Q: The target is a bacterial nucleotidyl transferase of the AbiEii/AbiGii toxin family: MNMKTLAEKIETIIKRNIATTRMRDFYDVYILYKLYEEKINIETLKEAIKNTSRKRNSQKDMDDYDEILEDIITDEYLRQNWENYLRDNPYVGDLLFDETINVLSEILNSIYK

The starting minibinder is: HLTLPEKLMEEFYNSVAPFLSEEEKQLFEEFFARFLAELEEEEEEEEYEEEDEEEEAELGFAIFMNYLARRRAQ

Co-folded model of the target and the binder:
């Protein structure tokens, strides 16, 4: 399991905020967390996220993750994009956008709170 | 001439093809065609950091195998 990949996708979502356009990133975080949750070491993931945010100069954004996720989950355009993504990608099933945000919150709460 | 993601997709396919039904082989082709198209489109966006294509292909394979397992369980 590559914690760097998971960390980079999480950082990208938070850094781009409501400007994010890649709905796949939301799915990838969700599915990586669900498929590998017993193998995810939260301390290793925490270090990977902090390293990524330091390298990409997004530490301030990461500190504001809870406000950013609130903006994301309430953004009508992003919700519409998620529904379009589900329609175009049957393998995703009926996964709710809210479920992907809940996973992001769970991870980041474990790291920052 | 195959790109790196296409080469990795072929390797993944060959490793599991003996265990796939004809329907499942078709699903693999459809899934990876979409995955490759999406990956290429997203990599063309200037505002995103460049992705590691090998890591993305490995994630795509894991996603497909999970999808297959879910279909088989139904």
């Amino acid at each position: 399991m590559n914690m760097k990949t998971l960390a980079e996708k999480i950082e990208t979502i938070i850094k781009r905020n409501i400007a994010t356009t890649r709905m796949r990133d939301f799915y990838d975080v969700y599915i990586l967390y669900k498929l590998y949750e017993e193998k995810i070491n939260i301390e290793t993931l925490k270090e990977a996220i902090k390293n990524t945010s330091r390298k990409r100069n997004s530490q301030k954004d990461m500190d504001d993750y809870d406000e950013i996720l609130e903006d994301i989950i309430t953004d009508e355009y992003l919700r519409q994009n998620w529904e379009n993504y589900l329609r175009d990608n049957p393998y995703v099933g009926d996964l709710l956008f809210d479920e992907t945000i809940n996973v992001l919150s769970e991870i980041l709460n474990s790291i920052y709170k | 001439h195959l790109t790196l993601p296409e080469k990795l997709m072929e390797e993944f396919y060959n490793s599991v093809a003996p265990f796939l039904s004809e329907e499942e082989k078709q699903l693999f082709e459809e899934f990876f065609a979409r995955f490759l198209a999406e990956l290429e489109e997203e990599e063309e966006e200037e505002e995103y950091e460049e992705e590691d294509e090998e890591e993305e292909a490995e994630l795509g394979f894991a996603i497909f195998m999970n999808y297959l397992a879910r279909r088989r369980a139904q």

A: Every structure, gain, loss and tie described here is computed, not measured.

Q: Binder L59, in helix 3, rests against target D28 and L32. What would you anticipate from L59V?

A: A predicted decline, with no reliable pose. The shorter valine may fill this space less well.

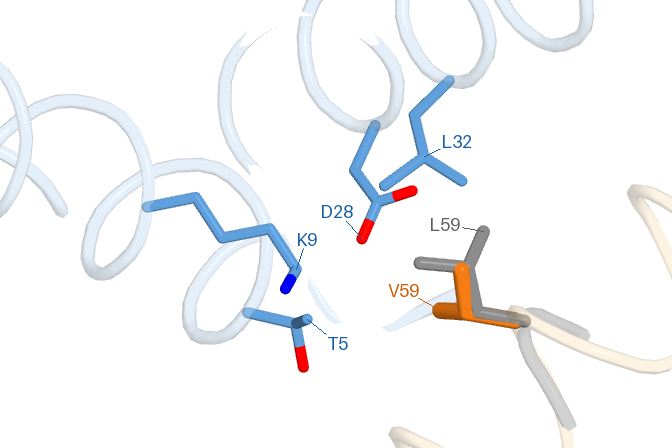
L59V near target D28 and L32, with the old side chain gray, the new one orange and target residues blue. Throughout, dashed lines are the polar contacts of just the one model drawn; the text follows the consensus of the predictions, so the two can differ.

Q: The binder's loop residue Y48 lies against target T12, R16 and R22 and hydrogen-bonds to R16, T20, T21 and R22. Is Y48I a gain or a loss?

A: A modelled loss. The pose is uncertain, but isoleucine lacks the ring and hydroxyl that probably anchor this loop.

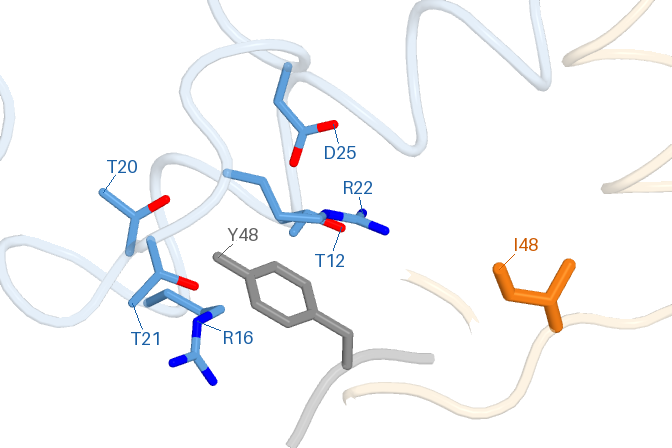
Y48I laid onto the earlier pose, near target T12, R16, T20, T21 and R22.

Q: Binder F31 touches target Y91, E49 touches R56, E55 hydrogen-bonds to N2 and T5, and I63 meets Y27, I31 and Y91. What's the effect of F31S, E49W, E55H and I63M together?

A: Strongly negative in the prediction, with no dependable pose. Poorer packing around target Y91 may contribute, but no mutation can be singled out.

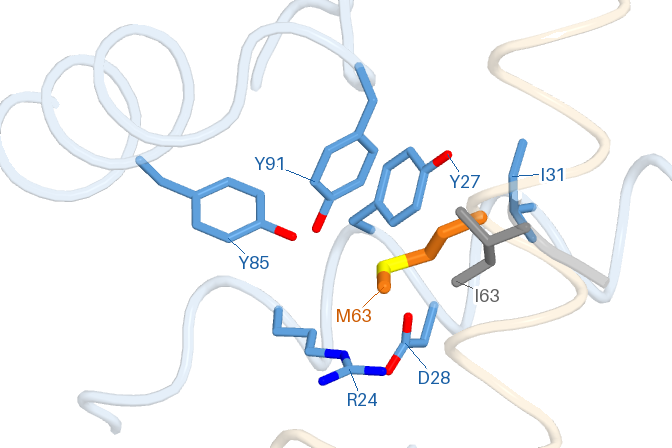
I63M near target Y27, I31, Y85 and Y91.

Q: Binder E42 and E56 form salt bridges with target R24, E56 also with K9, while Y48 and E49 make the loop contacts described. Should E42Q, Y48R, E49Y and E56R improve the binder?

A: No, expect a steep decline and no clear placement. Removing acids and adding arginines plausibly suits this basic surface poorly.

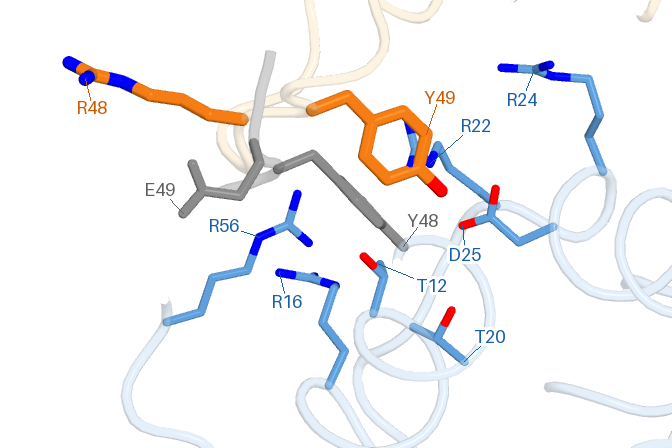
Y48R and E49Y laid onto the earlier pose, near target R16, R22 and R56.

Q: Binder E38 pairs with target R24, E47 with R16, E55 bonds to N2 and T5, and N66 touches L35. Do E38Q, E47V, E55R and N66K improve or worsen binding?

A: They greatly worsen predicted binding, leaving the pose unresolved. Another shift toward positive charge is a likely cause, though the individual effects are unknown.

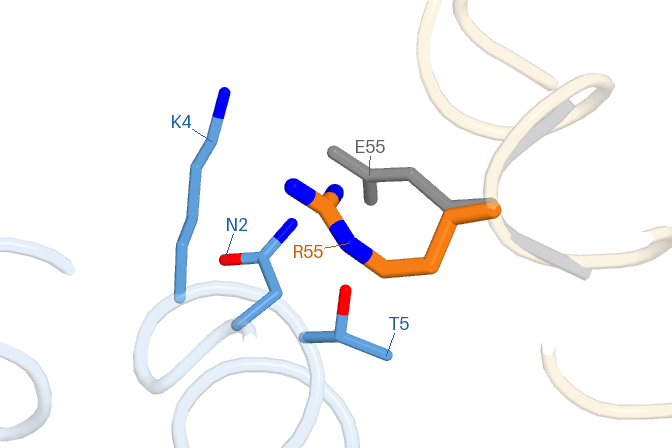
E55R laid onto the earlier pose, near target N2, K4 and T5.

Q: In the binder's loop, E47 holds target R16 through a salt bridge and a backbone hydrogen bond. Can E47P out-bind the working design?

A: No, it is predicted to fall short, without a trustworthy pose. Proline removes the charge and backbone NH, and may distort the loop.

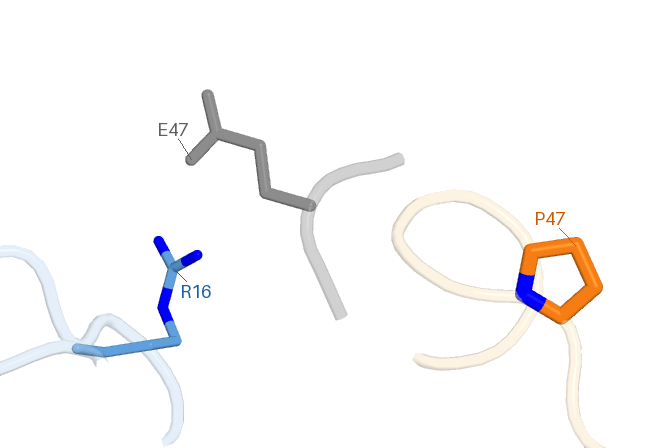
E47P laid onto the earlier pose, beside target R16.

Q: Binder F35, in helix 2, only grazes target R24. What would you expect from F35Q?

A: A computed decline, with uncertain placement. So faint a contact doesn't explain it; perhaps the ring supports the binder's own fold.

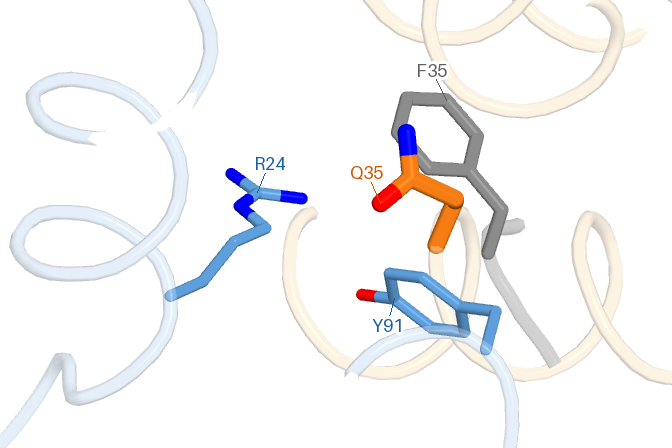
F35Q near target R24 and Y91.

Q: Is F35H, which puts a different ring beside target R24, a gain or a loss?

A: A predicted loss. Histidine still grazes R24, while binder E55 gains contact with target N2 and binder E45 loses its hydrogen bond to target T21. Both replacements are more polar than phenylalanine, suggesting that hydrophobicity matters here.

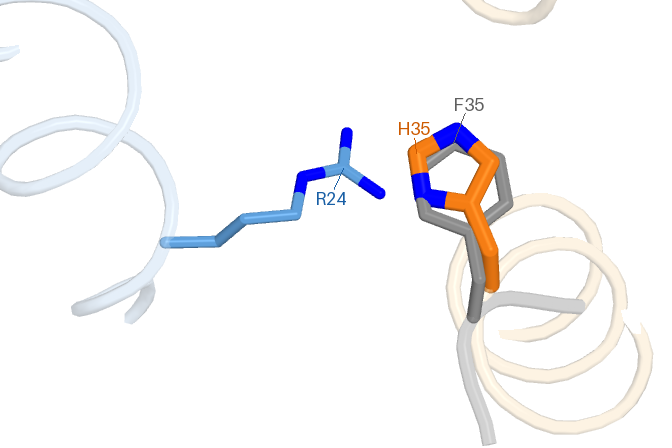
F35H beside target R24.

Q: Binder E38, in helix 2, forms a salt bridge with target R24. What's the effect of E38I?

A: Sharply negative, as modelled, and no convincing pose emerges. Isoleucine cannot balance the arginine's charge, which suggests this pairing is important.

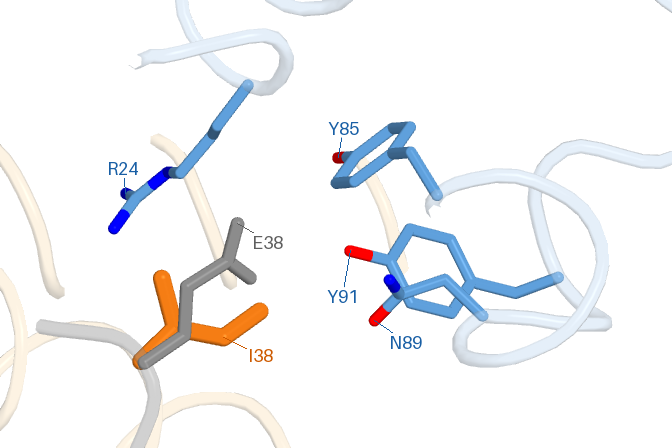
E38I near target R24, Y85, N89 and Y91.

Q: One helical turn along, binder E42 touches target R22 and pairs with R24. Should we expect E42Y to help?

A: Yes, improvement is expected, and this mutant replaces the starting sequence as the working design. Tyrosine lies against both arginines and makes a backbone hydrogen bond with R22. Binder F35 settles against R24, and E45 trades target T21 for a salt bridge with R22, although binder Y48 loses its hydrogen bonds to R16 and R22. Aromatic rings pack well against arginine, which may outweigh the lost charge.

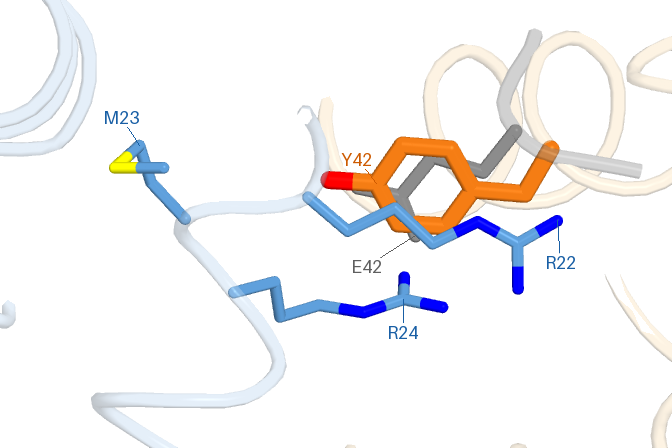
E42Y near target R22, M23 and R24.

Q: Binder F31, in helix 2, leans on target Y91. Does F31Y improve or worsen binding?

A: Neither; it looks neutral in the prediction and isn't kept. The ring still meets Y91, so the hydroxyl apparently adds little. Binder R34 gains packing against target D88, while binder E56 loses its salt bridge to target R24.

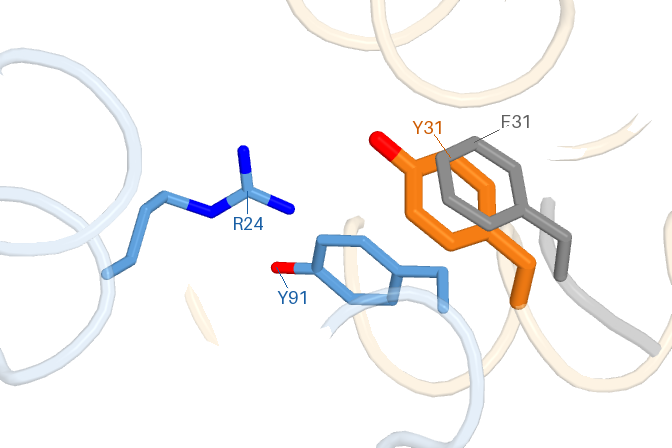
F31Y near target R24 and Y91.

Q: Binder Y48 still contacts target T12, R16 and R22 and bonds to T20 and T21. With Y42 present, can Y48I out-bind the working design?

A: No, it is predicted to fall far short. Isoleucine finds no stable contact, and binder Y42, E49 and E51 lose interactions with target R22 or R56. Binder D52 now pairs with target K4 but sits near the like-charged E8. The loop seems to shift without its anchor.

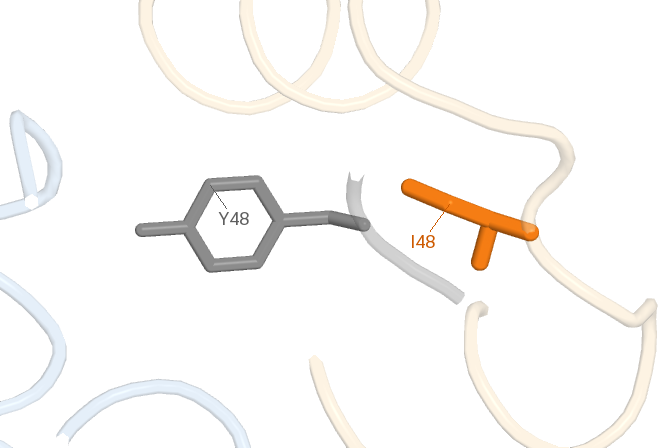
Y48I, with the previous binder laid onto the new pose.

Q: The binder's loop residue E51 forms a salt bridge with target R22. What would you anticipate from E51Q?

A: Essentially no predicted change, so E51 stays. Glutamine hydrogen-bonds to R22, and binder Y48 regains its bond to that residue's backbone. A neutral polar partner appears sufficient.

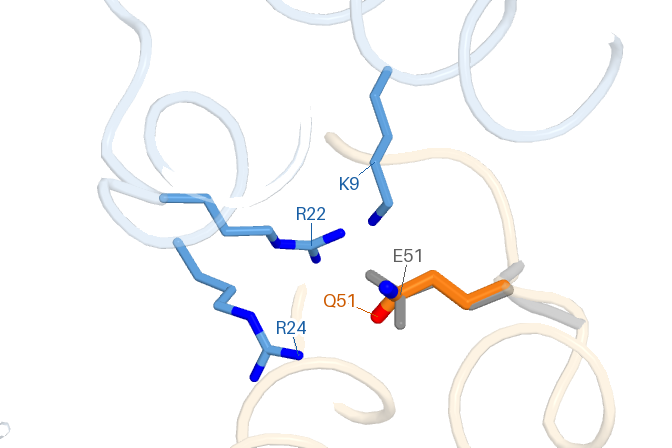
E51Q near target K9, R22 and R24.

Q: Back at binder Y48, among target T12, R16 and T20 to R22, is Y48L a gain or a loss?

A: A large computed loss. Leucine makes no lasting contact, binder E49 and E51 lose their interactions with target R56 and R22, and binder D52 again approaches target K4 and E8. Hydrophobic bulk alone apparently cannot replace tyrosine.

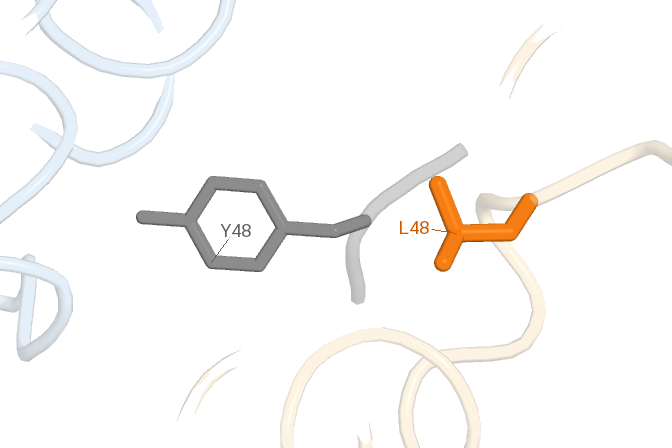
Y48L, with the previous binder laid onto the new pose.

Q: Binder E47 now rests against target R16. What's the effect of E47D?

A: Negative, by prediction. Aspartate keeps the charge but scarcely reaches R16, so length probably matters.

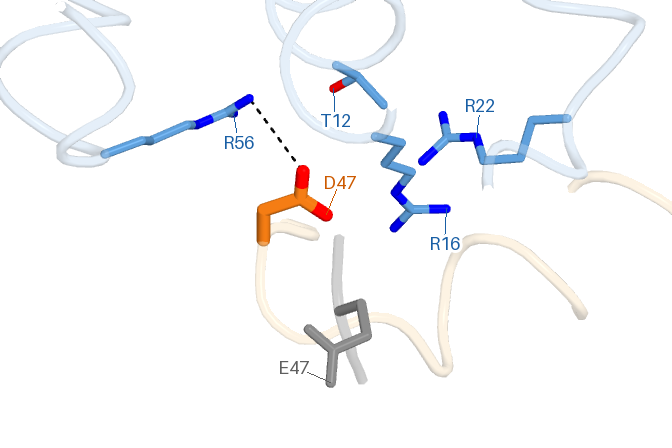
E47D near target R16 and R22, with the previous binder laid onto the new pose.

Q: Binder Y67, in helix 3, sits against target Y91. Should Y67W improve the binder?

A: Yes, a gain is expected, and W67 joins the working design. Tryptophan keeps the Y91 contact and also reaches target P90, its larger ring probably covering more nonpolar surface.

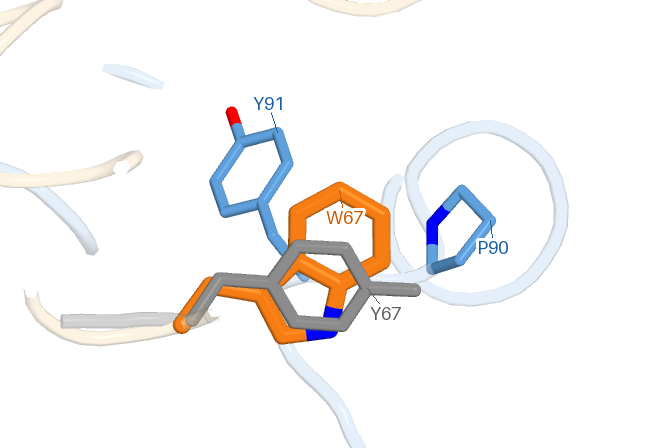
Y67W beside target P90 and Y91.

Q: Binder E38 pairs with target R24, Y42 meets R22 and R24, E49 touches R56, and L59 touches D28 and L32. Do E38I, Y42M, E49D and L59F improve or worsen binding?

A: They worsen modelled binding severely, giving no reliable pose. E38I is a suspect, given its effect alone, but the others may contribute.

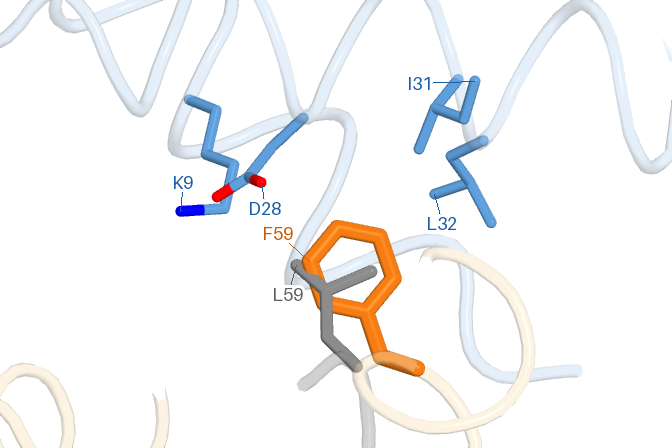
L59F near target K9, D28, I31 and L32.

Q: Binder F31 touches target Y91. In helix 3, binder L59 meets target D28 and L32, while A62 brushes target L35 and N66 rests on it. Can a mutant with F31Y, L59V, A62I and N66D out-bind the working design?

A: Yes, it is predicted to, and all four are kept. Binder I62 reaches target L32 and Y36, the other three preserve their positions' contacts, and binder E56 loses its bridge to target R24. The added packing may explain the gain, but neither A62I nor N66D is tested alone. Since F31Y alone ties and L59V alone loses in earlier designs, context may matter.

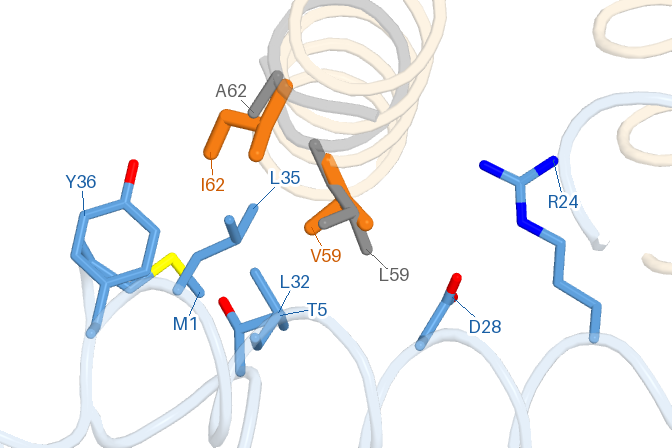
L59V and A62I near target D28, L32, L35 and Y36.

Q: Which design comes out best overall?

A: The one carrying F31Y, E42Y, L59V, A62I, N66D and Y67W, which has a confidently modelled interface and is predicted to bind far better than the start: HLTLPEKLMEEFYNSVAPFLSEEEKQLFEEYFARFLAELEEYEEEEEYEEEDEEEEAEVGFIIFMDWLARRRAQ

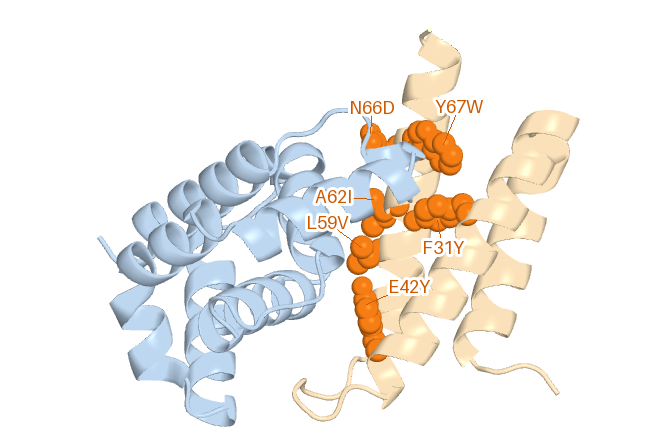
The final complex, with the target pale blue, the binder pale orange and side chains that differ from the start as orange spheres.

Q: What does this target want from a binder?

A: Around target R16, R22 and R24, the predictions favor a mix of acids and aromatic rings: glutamate at binder positions 38 and 47, tyrosine at 42 and 48, and phenylalanine at 35. Binder position 51 accepts either glutamate or glutamine.

Around target P90 and Y91, they favor tryptophan at binder position 67 and accept phenylalanine or tyrosine at 31. In the best design, aliphatic side chains at binder positions 59, 62 and 63 cover target Y27, I31, L32 and Y36.

The predictions disfavor aliphatic replacements for binder Y48 or E38, polar ones for F35, proline or aspartate at 47, and combinations that add positive charge against this arginine-rich surface.